The target is a bacterial DUF2185 domain-containing protein.

Target sequence: MKQPGPFEDPENVVVITIDRIMKRESPTLYVTHDEDDGTWQFLDGGEVKEEEARLLSLKEMVNIDPSLTQLSDLPLGWIAWRDNQYSEWIRAQR

Starting binder: MKSKLEKLFKNSKKLEIIIDGKTYTLYFDEETEEYIIEDEDGDYVEDEDAIEVIEKFIKKLEQ

Computed backbone of the complex, before any changes:
């Protein structure tokens, strides 16, 4: 197998996050698995300006926050959010 | 409503993508109407796996 992670997506698939999360200055608190285009977004629930968007592989995103593997089965069109990095994820269909 | 790809390019002509610790730059060439992928040194990318991944990402967002 060429996919050593728990996600069905290849580990090198490109995902979207924001600068402050990539720099480990803010935790990942709000995750979307977008129905329209199949992309993943890893956010913190705060205000996001478009210039703050960052693109990286799923593998790199998991290296930043390994707890994201808990969401490997989040279905297309669903979101997940949590109050802080130590809380359980809450899931909802969008 | 603008596509997600259009929003990503709104404030920059170039996008950076990090794969396996390497930074790639993506931009749209308006004359040829094609996306160009460059490595950190501004050279064309020879890594076929990185090209495929980035091109698939673009296609997802253009739908």
């Amino acid at each position: 197998m060429k996919q050593p992670g728990p996600f069905e997506d290849p580990e090198n698939v490109v995902v979207i996050t924001i600068d402050r999360i990539m720099k480990r200055e803010s935790p990942t608190l709000y995750v979307t698995h977008d129905e329209d285009d199949g992309t993943w977004q890893f956010l913190d629930g705060g205000e996001v300006k478009e210039e703050e968007a960052r693109l990286l592989s799923l593998k790199e995103m998991v290296n930043i926050d390994p707890s994201l593997t808990q969401l490997s089965d989040l279905p297309l069109g669903w979101i997940a959010w949590r109050d802080n990095q130590y809380s359980e994820w809450i899931r909802a269909q969008r | 409503m603008k596509s997600k790809l259009e929003k990503l390019f709104k404030n920059s002509k170039k996008l950076e993508i990090i794969i396996d610790g390497k930074t790639y730059t993506l931009y749209f060439d308006e004359e040829t109407e094609e996306y160009i992928i460059e490595d950190e040194d501004g050279d064309y990318v020879e890594d076929e796996d990185a090209i495929e991944v980035i091109e698939k990402f673009i296609k997802k967002l253009e739908q």

All structures and outcomes below are computed by a structural model, so they are plausible predictions that no measurement has confirmed.

## Variant 1: I17T, I18W, V53I

On the binder's first strand, I17 touches target V14 and L55, while I18 meets target M22, L56 and E60 and pairs its backbone with L55 and S57. Binder V53, in helix 2, rests on target N12 and V13. What happens when all three change?

The variant is far less likely to bind, by the model, and has no reliable placement on the target. Threonine may be too polar for its hydrophobic neighbours, or tryptophan too bulky, but their effects cannot be separated.

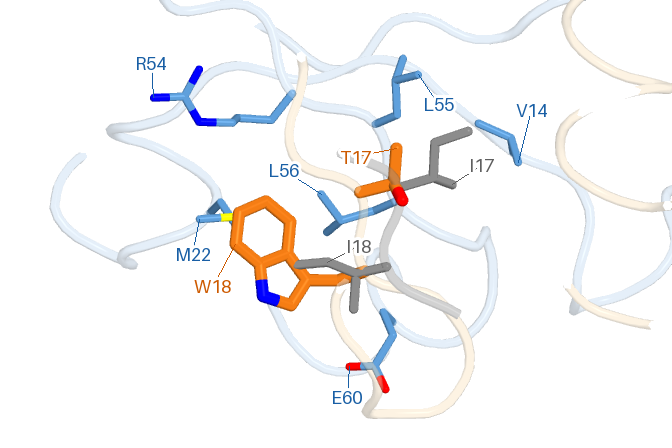
I18W and I17T near target V14, M22, L55, L56 and E60, with old side chains gray, new ones orange and target residues blue. Each close-up shows one of several predicted models, with close polar atoms joined by dashes; some don't hold up in repeat predictions, and the text doesn't count them.

## Variant 2: L15R, E16Y, F57Y

Binder strand residue L15 lies against target L55, which binder E16 only grazes. In helix 2, F57 covers target V14, I16 and L55. How do an arginine and two tyrosines fare here?

Predicted affinity is much lower than for the parent, still the starting binder. The model finds no convincing binding arrangement. A charge at 15 or a hydroxyl at 57 could be costly to bury against these nonpolar side chains.

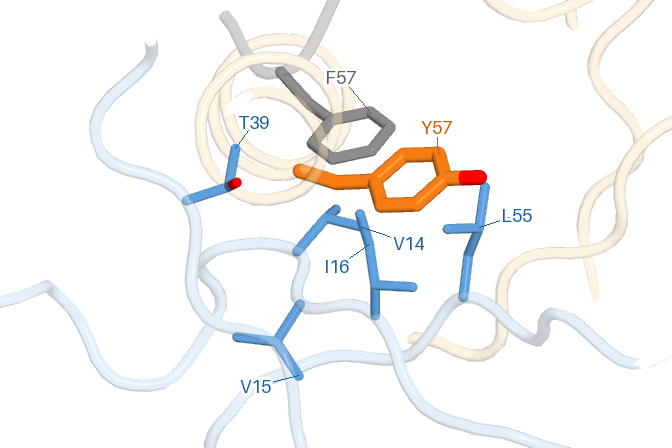
F57Y, laid onto the parent's pose, beside target V14, V15, I16, T39 and L55.

## Variant 3: K4Q, L8A, V53I

In binder helix 1, K4 forms salt bridges with target D34 and D37, hydrogen-bonds to T39 and touches I16. Binder L8 meets target L55, and V53 meets target N12 and V13. What follows from neutralizing the first, shortening the second and enlarging the third?

The combination is predicted to be deleterious. The binder shifts: Q4 and A8 both engage target E50, I53 keeps only N12, and binder I19 and L61 lose their contacts. Losing the charge and the leucine probably frees helix 1 from its original site.

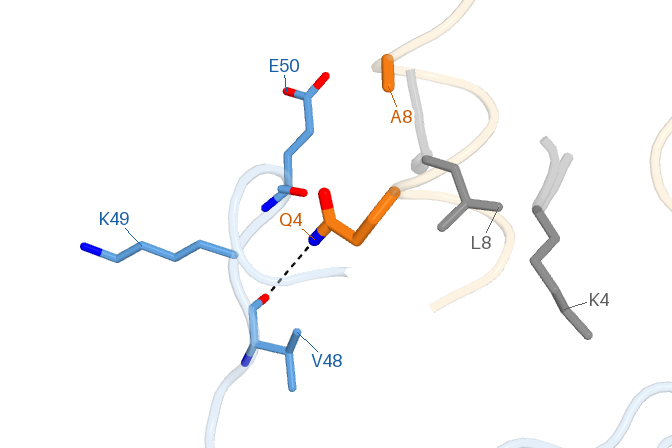
K4Q and L8A near target V48, K49 and E50, with the parent laid onto the new pose.

## Variant 4: M1L, K4R, V53A

Binder M1 has no lasting target contact, K4 pairs with target D34 and D37, and V53 sits on target N12 and V13. What do leucine, arginine and alanine do in their places?

Predicted affinity is higher, and this variant becomes the parent. R4 keeps both salt bridges and hydrogen-bonds to target Q41. A53 still touches target N12, which gains a backbone hydrogen bond with binder D49, although binder L61 leaves target D37. The small alanine may let helix 2 settle closer, but no single mutation can take the credit.

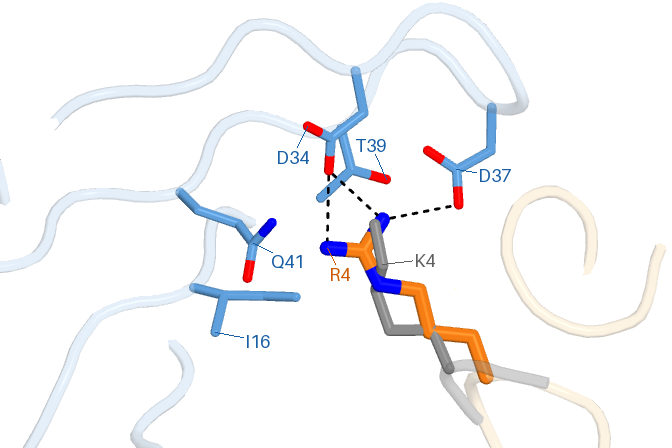
K4R among target I16, D34, D37, T39 and Q41.

## Variant 5: E16L, I19F

On the binder strand, E16 skims target L55 and I19 leans on target S57. What is the effect of a leucine and an aromatic ring here?

The pair is predicted to be strongly deleterious, and no dependable complex emerges. Phenylalanine might crowd the neighbouring backbone pairing, though losing the glutamate could also matter.

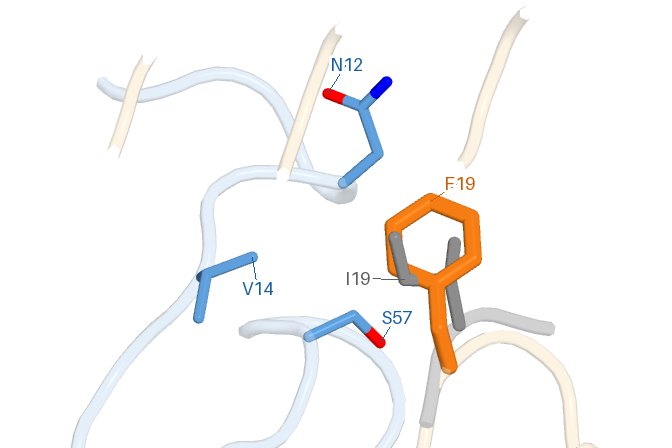
I19F beside target N12, V14 and S57.

## Variant 6: L5Y, K13E, K60R

Binder L5 in helix 1 and K13 in a loop make no steady target contact, and K60 in helix 2 only brushes target V13, D37, G38 and T39. How does the model respond to changing them?

It makes the variant much less likely to bind. Yet Y5 hydrogen-bonds to target D37, and R60 to target T39 and the V14 backbone, while E13 stays clear of the target. These added contacts do not explain the loss.

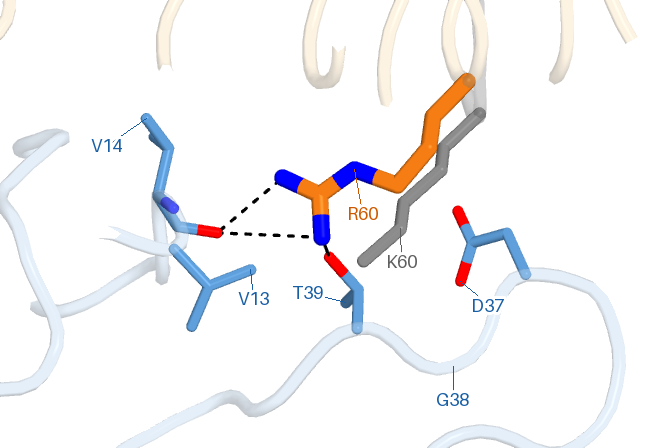
K60R near target V13, V14, D37, G38 and T39.

## Variant 7: K7Y, F57L

In this parent, K7 on helix 1 hardly reaches target E50, and F57 lies over target V14 and L55. What comes of adding a ring at one site and removing it at the other?

Predicted affinity drops. Y7 hydrogen-bonds to target E50, but L57 retains only V14, and binder R4 loses its salt bridges to target D34 and D37. The new contact probably cannot offset the lost charge pairs and thinner hydrophobic cover.

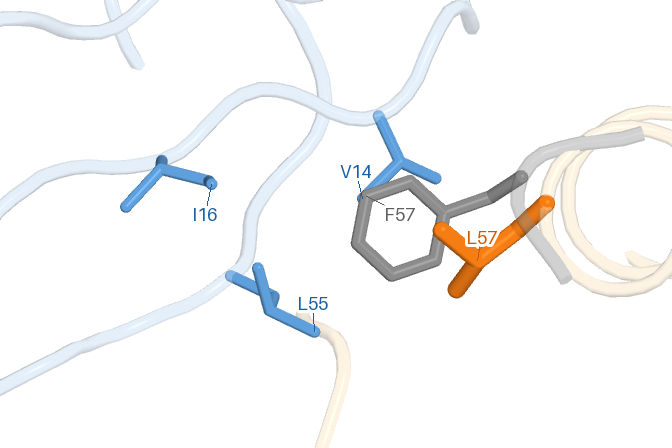
F57L with target V14, I16 and L55.

## Variant 8: E16R, I18E

Binder E16 makes little contact with target L55, whereas I18 nestles against target M22, L56 and E60. What if the strand's charge is reversed at 16 and an acid placed at 18?

By the model, binding is far less likely, with no trustworthy position for the binder. E18 would bring a carboxylate to a partly hydrophobic site beside target E60, a plausible source of repulsion, although R16 may contribute.

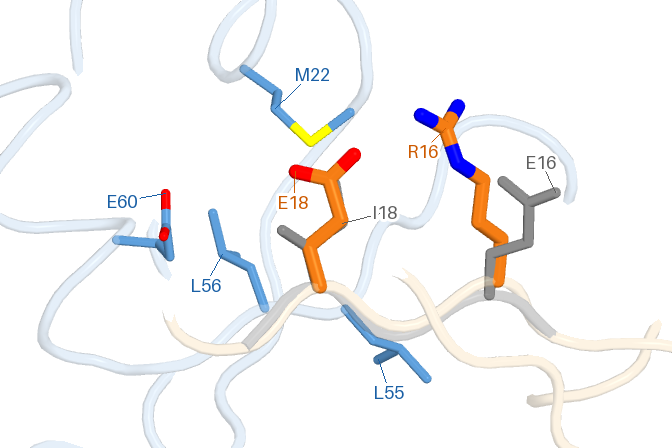
I18E and E16R, laid onto the parent's pose, near target M22, L55, L56 and E60.

## Variant 9: R4K, K10E

Binder R4 bridges target D34 and D37 and contacts T39 and Q41. Further along helix 1, K10 rests against target E50. What results from restoring lysine at 4 and reversing the charge at 10?

The pair is predicted to be beneficial and is carried forward as the new parent. K4 keeps both salt bridges and recovers target I16 and the T39 hydrogen bond. Binder N11 now touches target E51, and L61 returns to target D37. E10 sits near the like-charged target E50, so the gain may come from the surrounding fit, though neither mutation is tested alone.

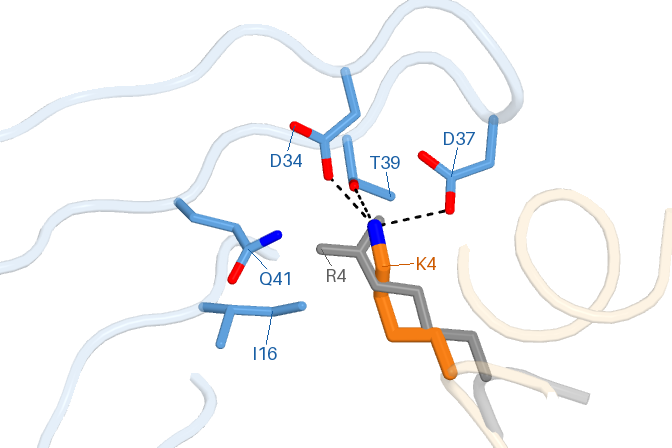
R4K among target I16, D34, D37, T39 and Q41.

## Variant 10: I54M, F57W

In binder helix 2, I54 grazes target V14, while F57 spans target V14, I16 and L55. How do a longer chain and a larger ring compare?

Predicted affinity falls sharply. M54 remains marginal, W57 misses target I16, and binder K4 loses its hydrogen bond to target T39. Tryptophan may fit this surface poorly, or methionine may disturb the binder's own packing.

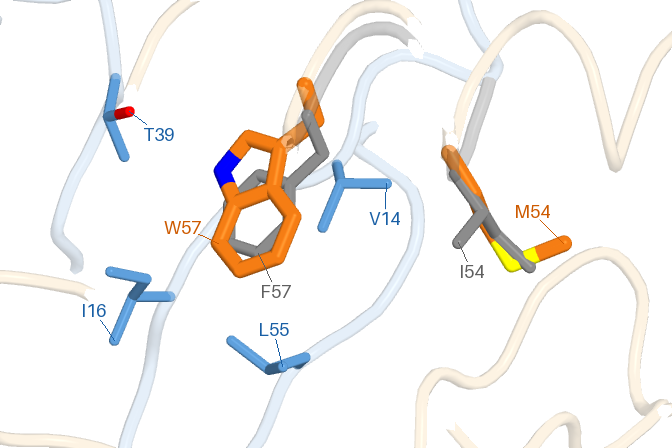
F57W and I54M beside target V14, I16, T39 and L55.

## Variant 11: K4R, L8M

Binder K4 engages target I16, D34, D37 and T39, and L8 touches target L55. What happens when each is exchanged for a chemically similar residue?

The change is predicted to be neutral, and the parent stays. R4 holds both salt bridges and hydrogen-bonds to target Q41, and M8 still meets L55. Binder N11, F57 and L61 each lose a contact, while K60 gains target D37. Preserving charge and hydrophobicity seems sufficient in this pairing.

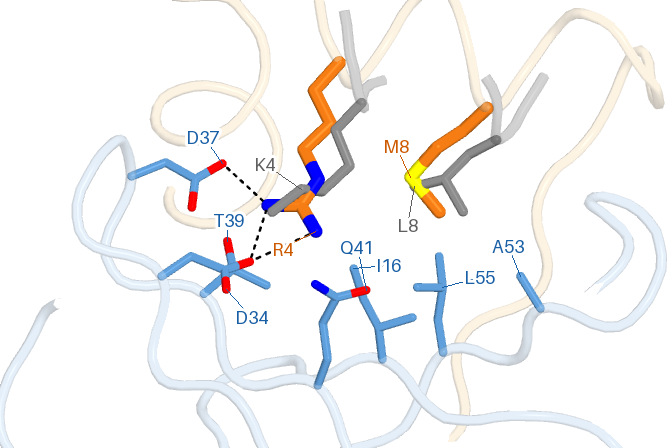
K4R and L8M near target I16, D34, D37, Q41 and L55.

## Variant 12: N11T, L61N

Binder loop residue N11 lies against target E51, and L61 in helix 2 against target D37. How do threonine and asparagine serve here?

This variant is less likely to bind, by the model. T11 touches target E50 and E51, and N61 hydrogen-bonds to target T39. Binder K4 gains a salt bridge to target D36 but gives up I16 and its T39 hydrogen bond, perhaps because N61 competes for that threonine.

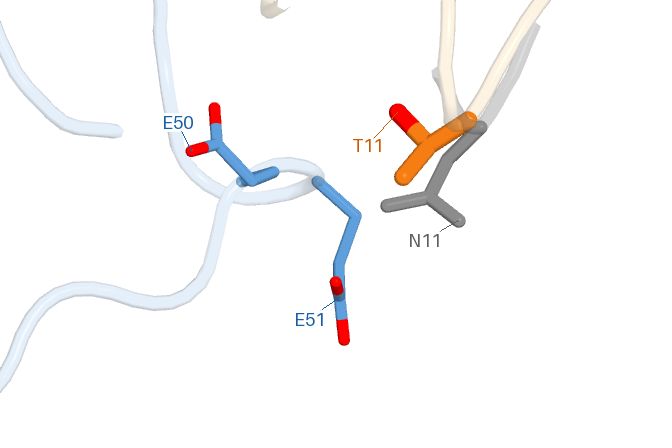
N11T beside target E50 and E51.

## Variant 13: L8F, N11R, E16I

Binder L8 contacts target L55, N11 contacts target E51, and E16 only skims L55. What do a ring, a positive charge and a branched hydrophobic side chain bring?

Together they are predicted to be highly deleterious. F8 spreads over target I16, A53 and L55, while R11 scarcely reaches E51 and binder I16 remains peripheral. The contacts leave the size of the loss unexplained.

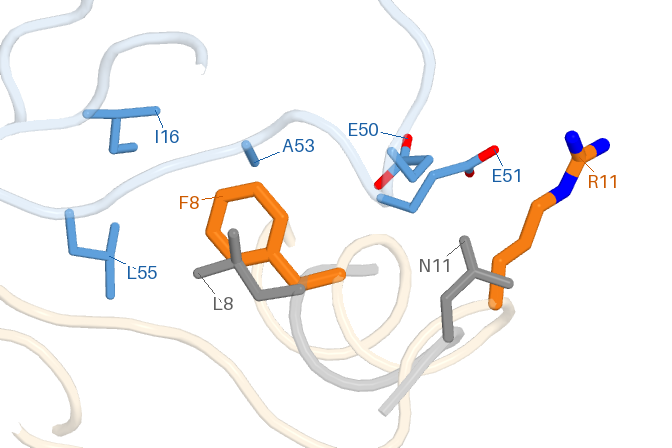
F8 and R11, from L8F and N11R, near target I16, E50, E51, A53 and L55.

## Variant 14: K4R, L5Y

Binder K4 sits among target I16, D34, D37 and T39, while its neighbour L5 has no regular partner on the target. What happens with arginine and tyrosine side by side?

Predicted affinity is far lower. R4 bridges target D34, D36 and D37, and Y5 touches target I16 and hydrogen-bonds to D37 and T39. Meanwhile, binder F57 loses I16 and L61 loses D37. Tyrosine is the likelier cause, since it also appears in variant 6, whereas R4 is tolerated in variants 4 and 11.

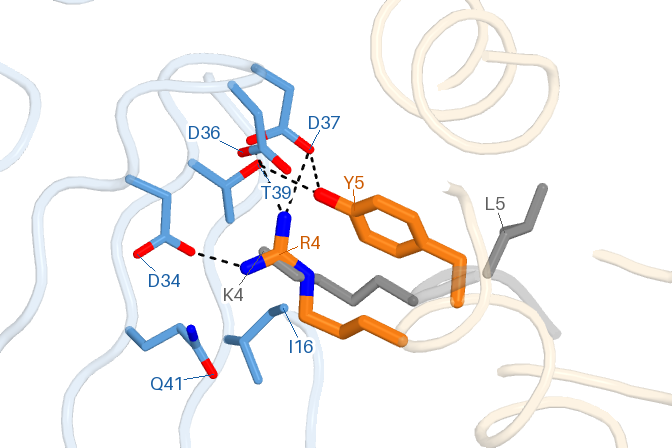
K4R and L5Y among target I16, D34, D36, D37, T39 and Q41.

## Variant 15: K4S, I54V, L61Y

Binder K4 pairs with target D34 and D37, I54 lightly brushes target V14, and L61 rests on D37. What if the first two shrink and the third becomes aromatic?

The model finds binding much less likely and cannot settle on a placement. Serine has neither the charge nor the reach to bridge the aspartates, a likely factor, though the helix 2 mutations may share the blame.

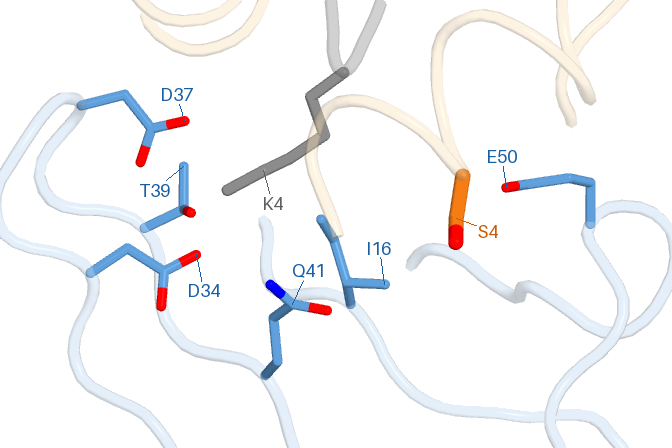
K4S, laid onto the parent's pose, near target I16, D34, D37, T39 and Q41.

## Variant 16: K4R, K7R, E10L

Along binder helix 1, K4 bridges target D34 and D37, K7 touches target E50, and E10 lies close to that same acid. What follows from two arginines and a leucine?

The set is predicted to be deleterious. R4 keeps the salt bridges, but R7 and L10 hardly meet E50, and binder F57 and L61 lose target I16 and D37, respectively. Any relief of charge repulsion appears to be outweighed by looser packing.

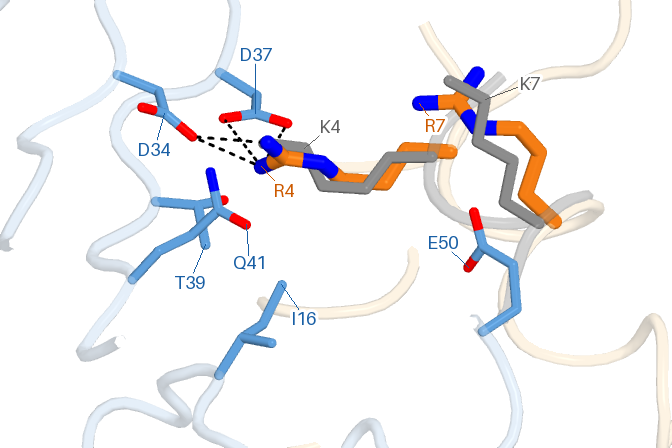
K4R and K7R near target I16, D34, D37, T39, Q41 and E50.

## What this target wants from a binder

The best design is variant 9, which differs from the start by M1L, K10E and V53A and has much higher predicted affinity.

Final binder: LKSKLEKLFENSKKLEIIIDGKTYTLYFDEETEEYIIEDEDGDYVEDEDAIEAIEKFIKKLEQ

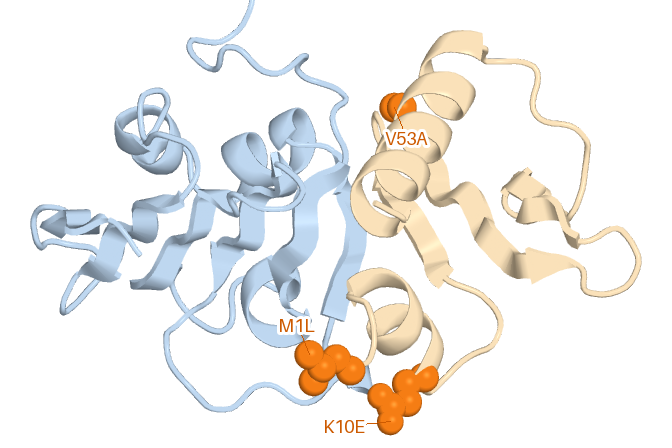
The final complex, with the target pale blue, the binder pale orange and side chains that differ from the start as orange spheres.

The predictions favor a binder strand whose backbone pairs with target L55 and S57 and which carries aliphatic side chains: L15 and I17 against target L55, I18 against M22 and L56, and I19 against S57. The following loop adds a salt bridge from binder D20 to target K59. The target's hydrophobic patch of V14, I16 and L55 is best served by phenylalanine at binder position 57, supported by leucine or methionine at 8.

They also favor a long, positive side chain at binder position 4, lysine or arginine, to meet target D34 and D37. A small residue at 53 beside target N12, asparagine at 11 and leucine at 61 accompany the best predicted fit, though none is tested alone.

With the caveat that mutations always come in groups, the predictions argue against polar or bulky replacements for the strand's aliphatic residues, an uncharged residue at 4, tyrosine at 5, and leucine, tyrosine or tryptophan at 57. Extra hydrogen bonds around the edge of the interface do not reliably raise predicted affinity.